Nanobody mutations against a Moraxella prepilin-type protein

How do you grip a β-sheet surface made largely of short side chains? This site on a Moraxella prepilin-type N-terminal cleavage/methylation domain-containing protein offers valines and threonines to pack against, with backbone groups, aspartates and lysines nearby. A binder has to cover the nonpolar parts without leaving polar groups buried and unpaired.

Target sequence: MGDNQVRCGDISILAAIALPAYQNYIAKSQLSEAFTLADGAKTTIATNRERNSCTSTESAANTLTGKYGTLVIDGTPDPKATDNKTGCTLTYTVKTDASDRISGKVLVLDVLQNGSVKKNSWGGDDELLPTAVK

Starting nanobody (VHH): QVQLVESGGGVVQPGRSLRLSCAASGFTIRYNMMGWYRQAPGKQRELVASISPLGGDTNYADSVKGRFTISRDNSKNTMYLQMNSLKPEDTAVYYCATRDGTKKDAETYWGQGTQVTVSS

Predicted complex (target, then binder):
Amino acid sequence: MGDNQVRCGDISILAAIALPAYQNYIAKSQLSEAFTLADGAKTTIATNRERNSCTSTESAANTLTGKYGTLVIDGTPDPKATDNKTGCTLTYTVKTDASDRISGKVLVLDVLQNGSVKKNSWGGDDELLPTAVK
Amino acid sequence: QVQLVESGGGVVQPGRSLRLSCAASGFTIRYNMMGWYRQAPGKQRELVASISPLGGDTNYADSVKGRFTISRDNSKNTMYLQMNSLKPEDTAVYYCATRDGTKKDAETYWGQGTQVTVSS
Repeated sequence: MGDNQVRCGDISILAAIALPAYQNYIAKSQLSEAFTLADGAKTTIATNRERNSCTSTESAANTLTGKYGTLVIDGTPDPKATDNKTGCTLTYTVKTDASDRISGKVLVLDVLQNGSVKKNSWGGDDELLPTAVK
Repeated sequence: QVQLVESGGGVVQPGRSLRLSCAASGFTIRYNMMGWYRQAPGKQRELVASISPLGGDTNYADSVKGRFTISRDNSKNTMYLQMNSLKPEDTAVYYCATRDGTKKDAETYWGQGTQVTVSS
């Protein structure tokens, strides 16, 4: 980055400027787990919807635990829902030891009829979410 | 209006148990992080336990691990703290607290507190 005249002090300045971008990268990487877990929940939700439910009667089956957070299946099928929503939701809670940008924050996703997800609500910055989910 | 009301405090001998309740009104706790804090005389308020919105994750202070259990019942809009094997060091005012995990820059709301006294 930059000029051949860079000195030790200049290296410190470059590190300070790069830190926010690095923090964003870490946060996005950790938060992406929510969507991997969401993909893993699709079949369970589809099966449960056949019996007019989003959740399994066995409560442990409604929780998917990841490295950076926990995803919980919730909601109730709503045939009158708009925007292709099913009424089912996925709630991802980020662990407190994850990136400070997302630590302890909650992402609620609507499950759509085609099995994809869309943001319902999010406690962090929207820039950390994939564009397709917004 | 947002309100949290703690109950279940009291005076007990060491080794005994108490169960605290935190009833919420004016909002639903479904997507809120909930926690119990305590403040002993002359000390700063400290986190005792916290629980995620749908109960999928819990955290405890080291001093209470294995003795205290946090739980929530979203259908009753209430959080609980089961306190077993109480010690004199657990003497404090216990506060419940909540923060909407889905709201950017959410405020923390506090209850009024309930006194727990463990005396030999």

All structures here are predicted, and the binding outcomes are computed from their interfaces, not measured. Numbering runs sequentially along each chain, without an antibody scheme. Mutations are always in the binder, and each variant is compared with the baseline, the best design so far.

1. D57P replaces a CDR2 aspartate that only grazes target T70 and K95. What it produces is much weaker predicted binding. The variant has no reliable docked position. With so little direct contact to lose, the likelier cause is that proline restricts the backbone and removes its NH, distorting the loop.

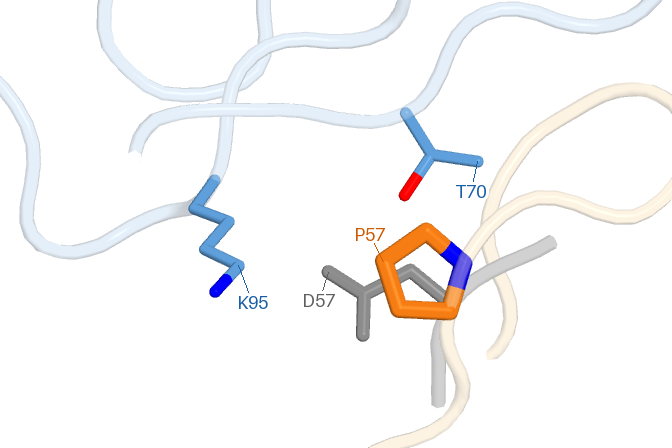
D57P beside target T70 and K95, with the old side chain gray, the new one orange and target residues blue. Each close-up shows one of several predicted models, with close polar atoms joined by dashes; only those that persist from model to model count as bonds in the text.

2. P53V and G101V change a CDR2 proline resting on target T93 and V106, and a CDR3 glycine whose backbone hydrogen-bonds to that of target V106. Swapping them in is expected to leave a far weaker binder. No dependable pose emerges. Losing the proline ring may loosen CDR2, but this pair alone cannot assign blame.

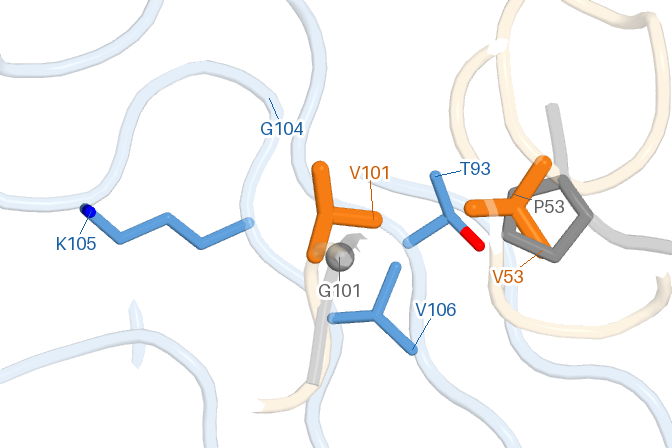
P53V and G101V with target T93, G104, K105 and V106.

3. D57W and G101M put large side chains at the aspartate near target T70 and K95 and at the glycine bonded to target V106. They render the nanobody much less potent at binding in the prediction. Its placement is uncertain, so there are no new contacts to interpret. Either side chain could be too bulky for its position.

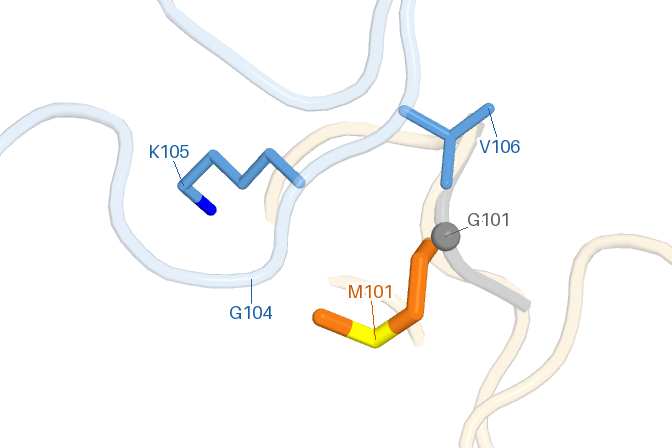
G101M with target G104, K105 and V106.

4. Y31L shrinks a CDR1 tyrosine that lies against target T91 and V108. Relative to the baseline, it strengthens the modelled association. Leucine only brushes those residues, but binder T102 gains a backbone-to-backbone hydrogen bond with target G123. Removing the ring may let the nanobody settle so that CDR3 pairs better. Y31L is carried forward.

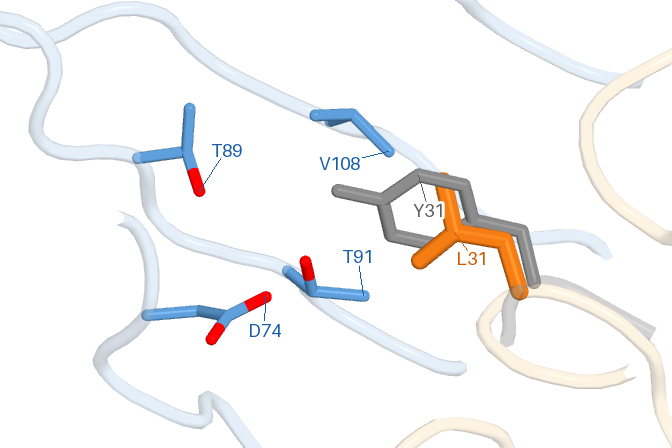
Y31L with target D74, T89, T91 and V108.

5. P53V and K104S alter the proline over target T93 and V106 and the CDR3 lysine that forms a salt bridge with target D125. With this pair, predicted binding gets much worse, and no convincing complex forms. Serine cannot replace the lysine's reach or charge, although losing the proline could matter just as much.

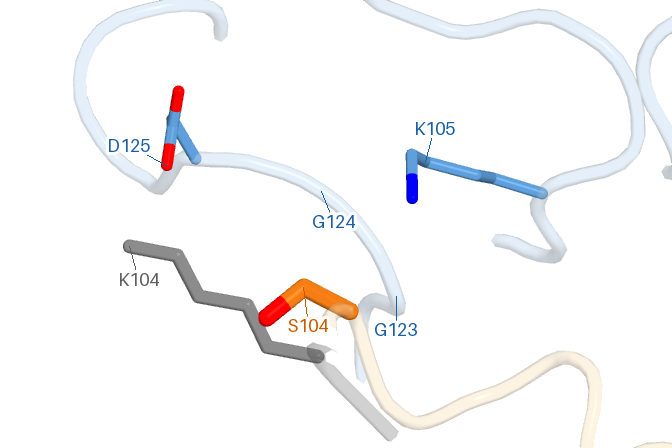
K104S, laid onto the earlier design's pose, with target K105, G123, G124 and D125.

6. S52A and R99G remove the hydroxyl of a CDR2 serine touching target T93, and a CDR3 arginine that hydrogen-bonds to the backbone of target G104. The combination is computed to be strongly unfavorable for binding. The nanobody docks differently, and neither new residue holds a consistent contact. One or both original side chains probably help orient it.

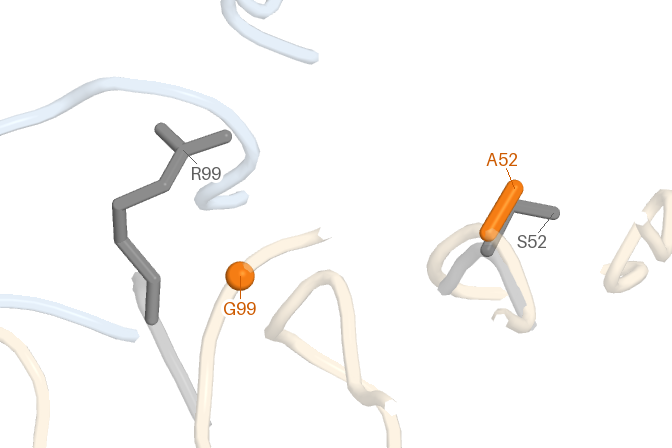
S52A and R99G, with the old binder laid onto the new pose and no target residue near enough to draw.

7. M33N and L54A change a CDR1 methionine lying on target T93 and a CDR2 leucine spanning target V72, D74 and T91. The result is weaker predicted binding. N33 hydrogen-bonds to the backbone of target G104, and binder N59 gains a bond to target T96, but A54 hardly reaches target V72. The added polar contacts apparently do not repay the lost packing.

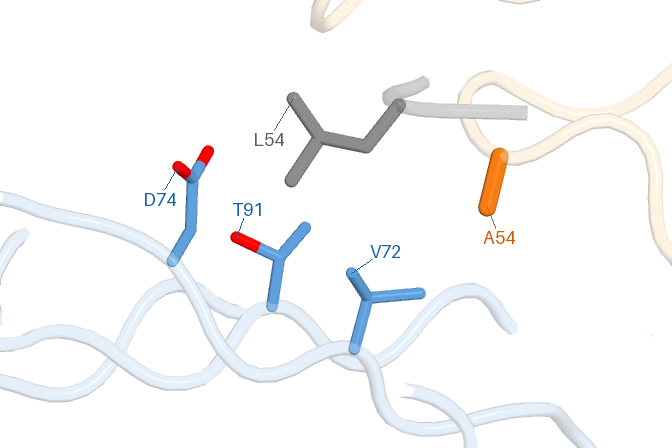
L54A with target V72, D74 and T91.

8. T102F replaces a CDR3 threonine that sits against target V106 and shares a backbone hydrogen bond with target G123. Swapping in phenylalanine is predicted to leave a much weaker binder. No trustworthy pose remains. The ring plausibly needs more room than is available where the two backbones approach closely.

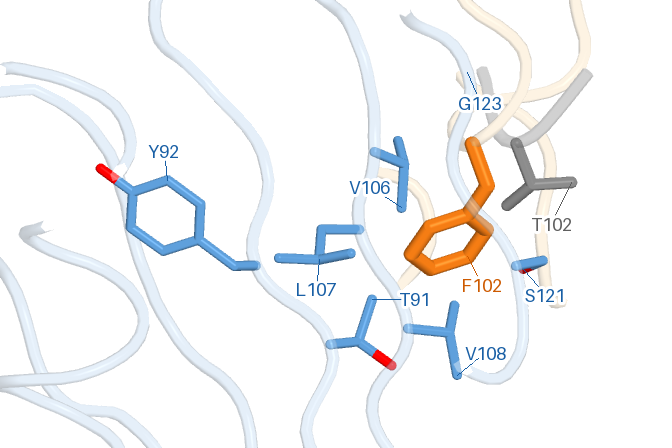
T102F, laid onto the earlier design's pose, with target residues including V106, V108, S121 and G123.

9. R30Q and M33V neutralize the CDR1 arginine paired with target D74 and shorten the methionine on target T93. Together they render the modelled nanobody far less potent at binding. It finds no clear docking arrangement. Losing the salt bridge is a reasonable suspect, but the shorter, branched valine may contribute.

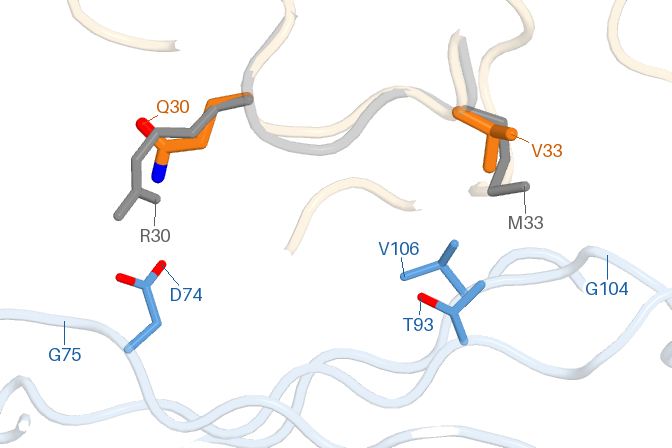
R30Q and M33V, laid onto the earlier design's pose, with target residues including D74, T93 and G104.

10. S52F and K104R enlarge the serine against target T93 and the lysine bridging to target D125. Relative to the baseline, they greatly weaken the predicted association. F52 contacts target T93, V94 and K95, while R104 keeps the salt bridge and rests against target D125. However, binder M33 loses target T93 and binder L54 loses target D74. The phenyl ring may be making its contacts at its neighbors' expense.

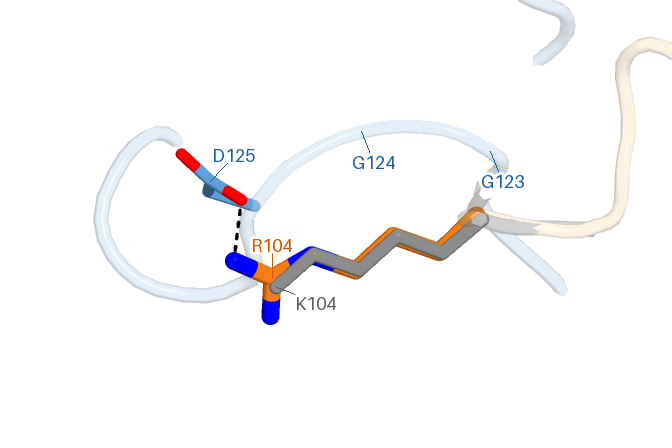
K104R with target G123, G124 and D125.

11. L54I and G101V introduce β-branched side chains at the leucine covering target V72, D74 and T91 and at the glycine bonded to target V106. Here, predicted binding gets better. V101 retains the backbone bond and adds packing against target V106. I54 keeps target V72 and makes a backbone hydrogen bond to target T93. Binder G55 and D57 gain hydrogen bonds to target T70 and T96, respectively. Binder M33 shifts from target T93 to G104, and binder S52 also leaves target T93. Valine suits strand-like backbones, and CDR2 seems to seat better, though neither mutation is tested alone. Both join Y31L in the baseline.

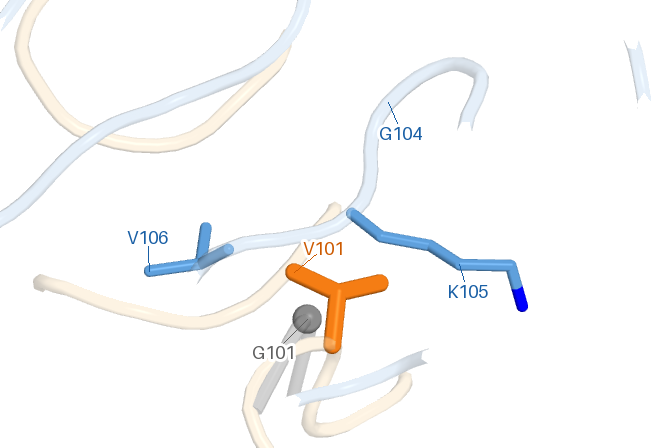
G101V with target G104, K105 and V106.

12. I54R and G56R place arginines at the isoleucine contacting target V72 and T93 and at a glycine that skims target T93. The pair is predicted to be very unfavorable for binding. The complex is left poorly defined. Two long, positive side chains may crowd this turn, and one replaces a nonpolar partner for target V72.

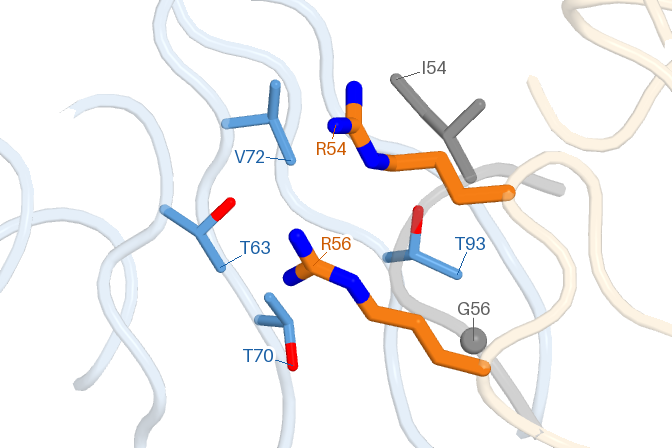
I54R and G56R, laid onto the earlier design's pose, with target T63, T70, V72 and T93.

13. G55L and K104H change the glycine whose backbone bonds to target T70 and the lysine that lies along target G124 and pairs with D125. What they produce is much weaker computed binding, without a reliable pose. Leucine may strain a turn suited to glycine, while histidine is shorter than lysine and mostly uncharged. Either could account for the loss.

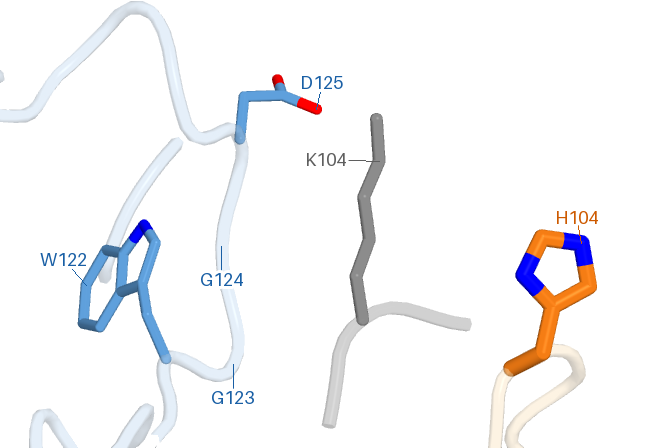
K104H, laid onto the earlier design's pose, with target W122, G123, G124 and D125.

14. D57G removes an aspartate that now touches target T96 and hydrogen-bonds to its backbone and side chain, while sitting near the like-charged target D97. Swapping in glycine is expected to leave a weaker binder. G57 scarcely meets target T96, and binder M33, I54 and G55 lose their contacts with target G104, V72 and T70, respectively. The aspartate's anchoring seems to outweigh any repulsion.

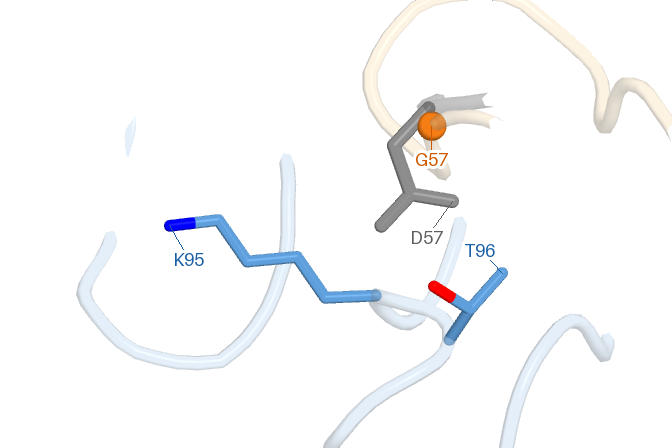
D57G with target K95 and T96.

15. K104R, now alone, replaces the lysine that contacts target G124 and forms the salt bridge with target D125. It renders the nanobody about as potent at binding as before in the prediction. Arginine preserves the bridge but leaves target G124, and binder I54 loses target V72. Positive charge appears to be the main requirement here. That points to S52F as the problem in variant 10, although the baseline there is different. The lysine stays.

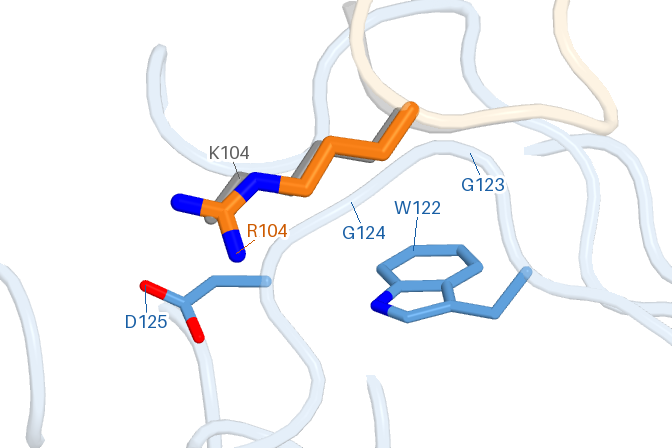
K104R with target W122, G123, G124 and D125.

The best design overall carries Y31L, L54I and G101V. It has a confidently modelled interface and is predicted to bind far better than the starting nanobody.

Final sequence: QVQLVESGGGVVQPGRSLRLSCAASGFTIRLNMMGWYRQAPGKQRELVASISPIGGDTNYADSVKGRFTISRDNSKNTMYLQMNSLKPEDTAVYYCATRDVTKKDAETYWGQGTQVTVSS

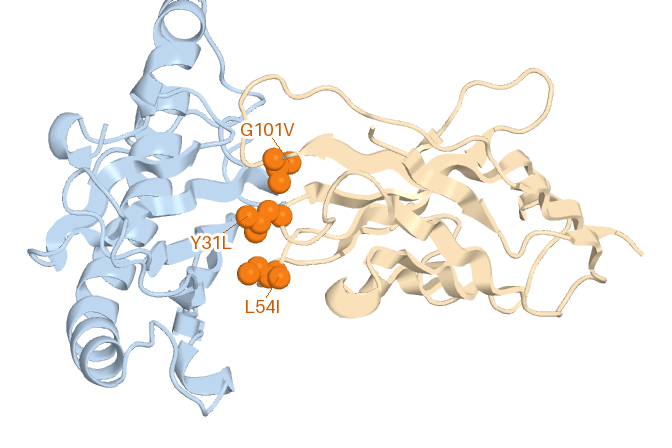
The final complex, with the target pale blue, the binder pale orange and the side chains changed by Y31L, L54I and G101V as orange spheres.

For this target, the predictions favor backbone pairing supported by compact side chains. In CDR3, binder V101 bonds to the backbone of target V106, binder T102 bonds to those of target W122 and G123, and both rest on target V106. In CDR2, nonpolar P53 and I54 cover target V106 and V72. The backbone of binder G55 engages target T70, while polar D57 and N59 hold target T96. In CDR1, M33 lies against target G104, and leucine is preferred to tyrosine at 31. Long, positive side chains meet target D74 and D125: arginine at binder position 30, and lysine or arginine at 104.

The predictions disfavor phenylalanine at binder position 102 and proline or glycine at 57. With less certainty, because the mutations come in pairs, they also argue against removing either salt bridge, replacing binder P53, G55 or R99, putting a large ring at 52, trimming 54 to alanine, or crowding the CDR2 turn with arginines.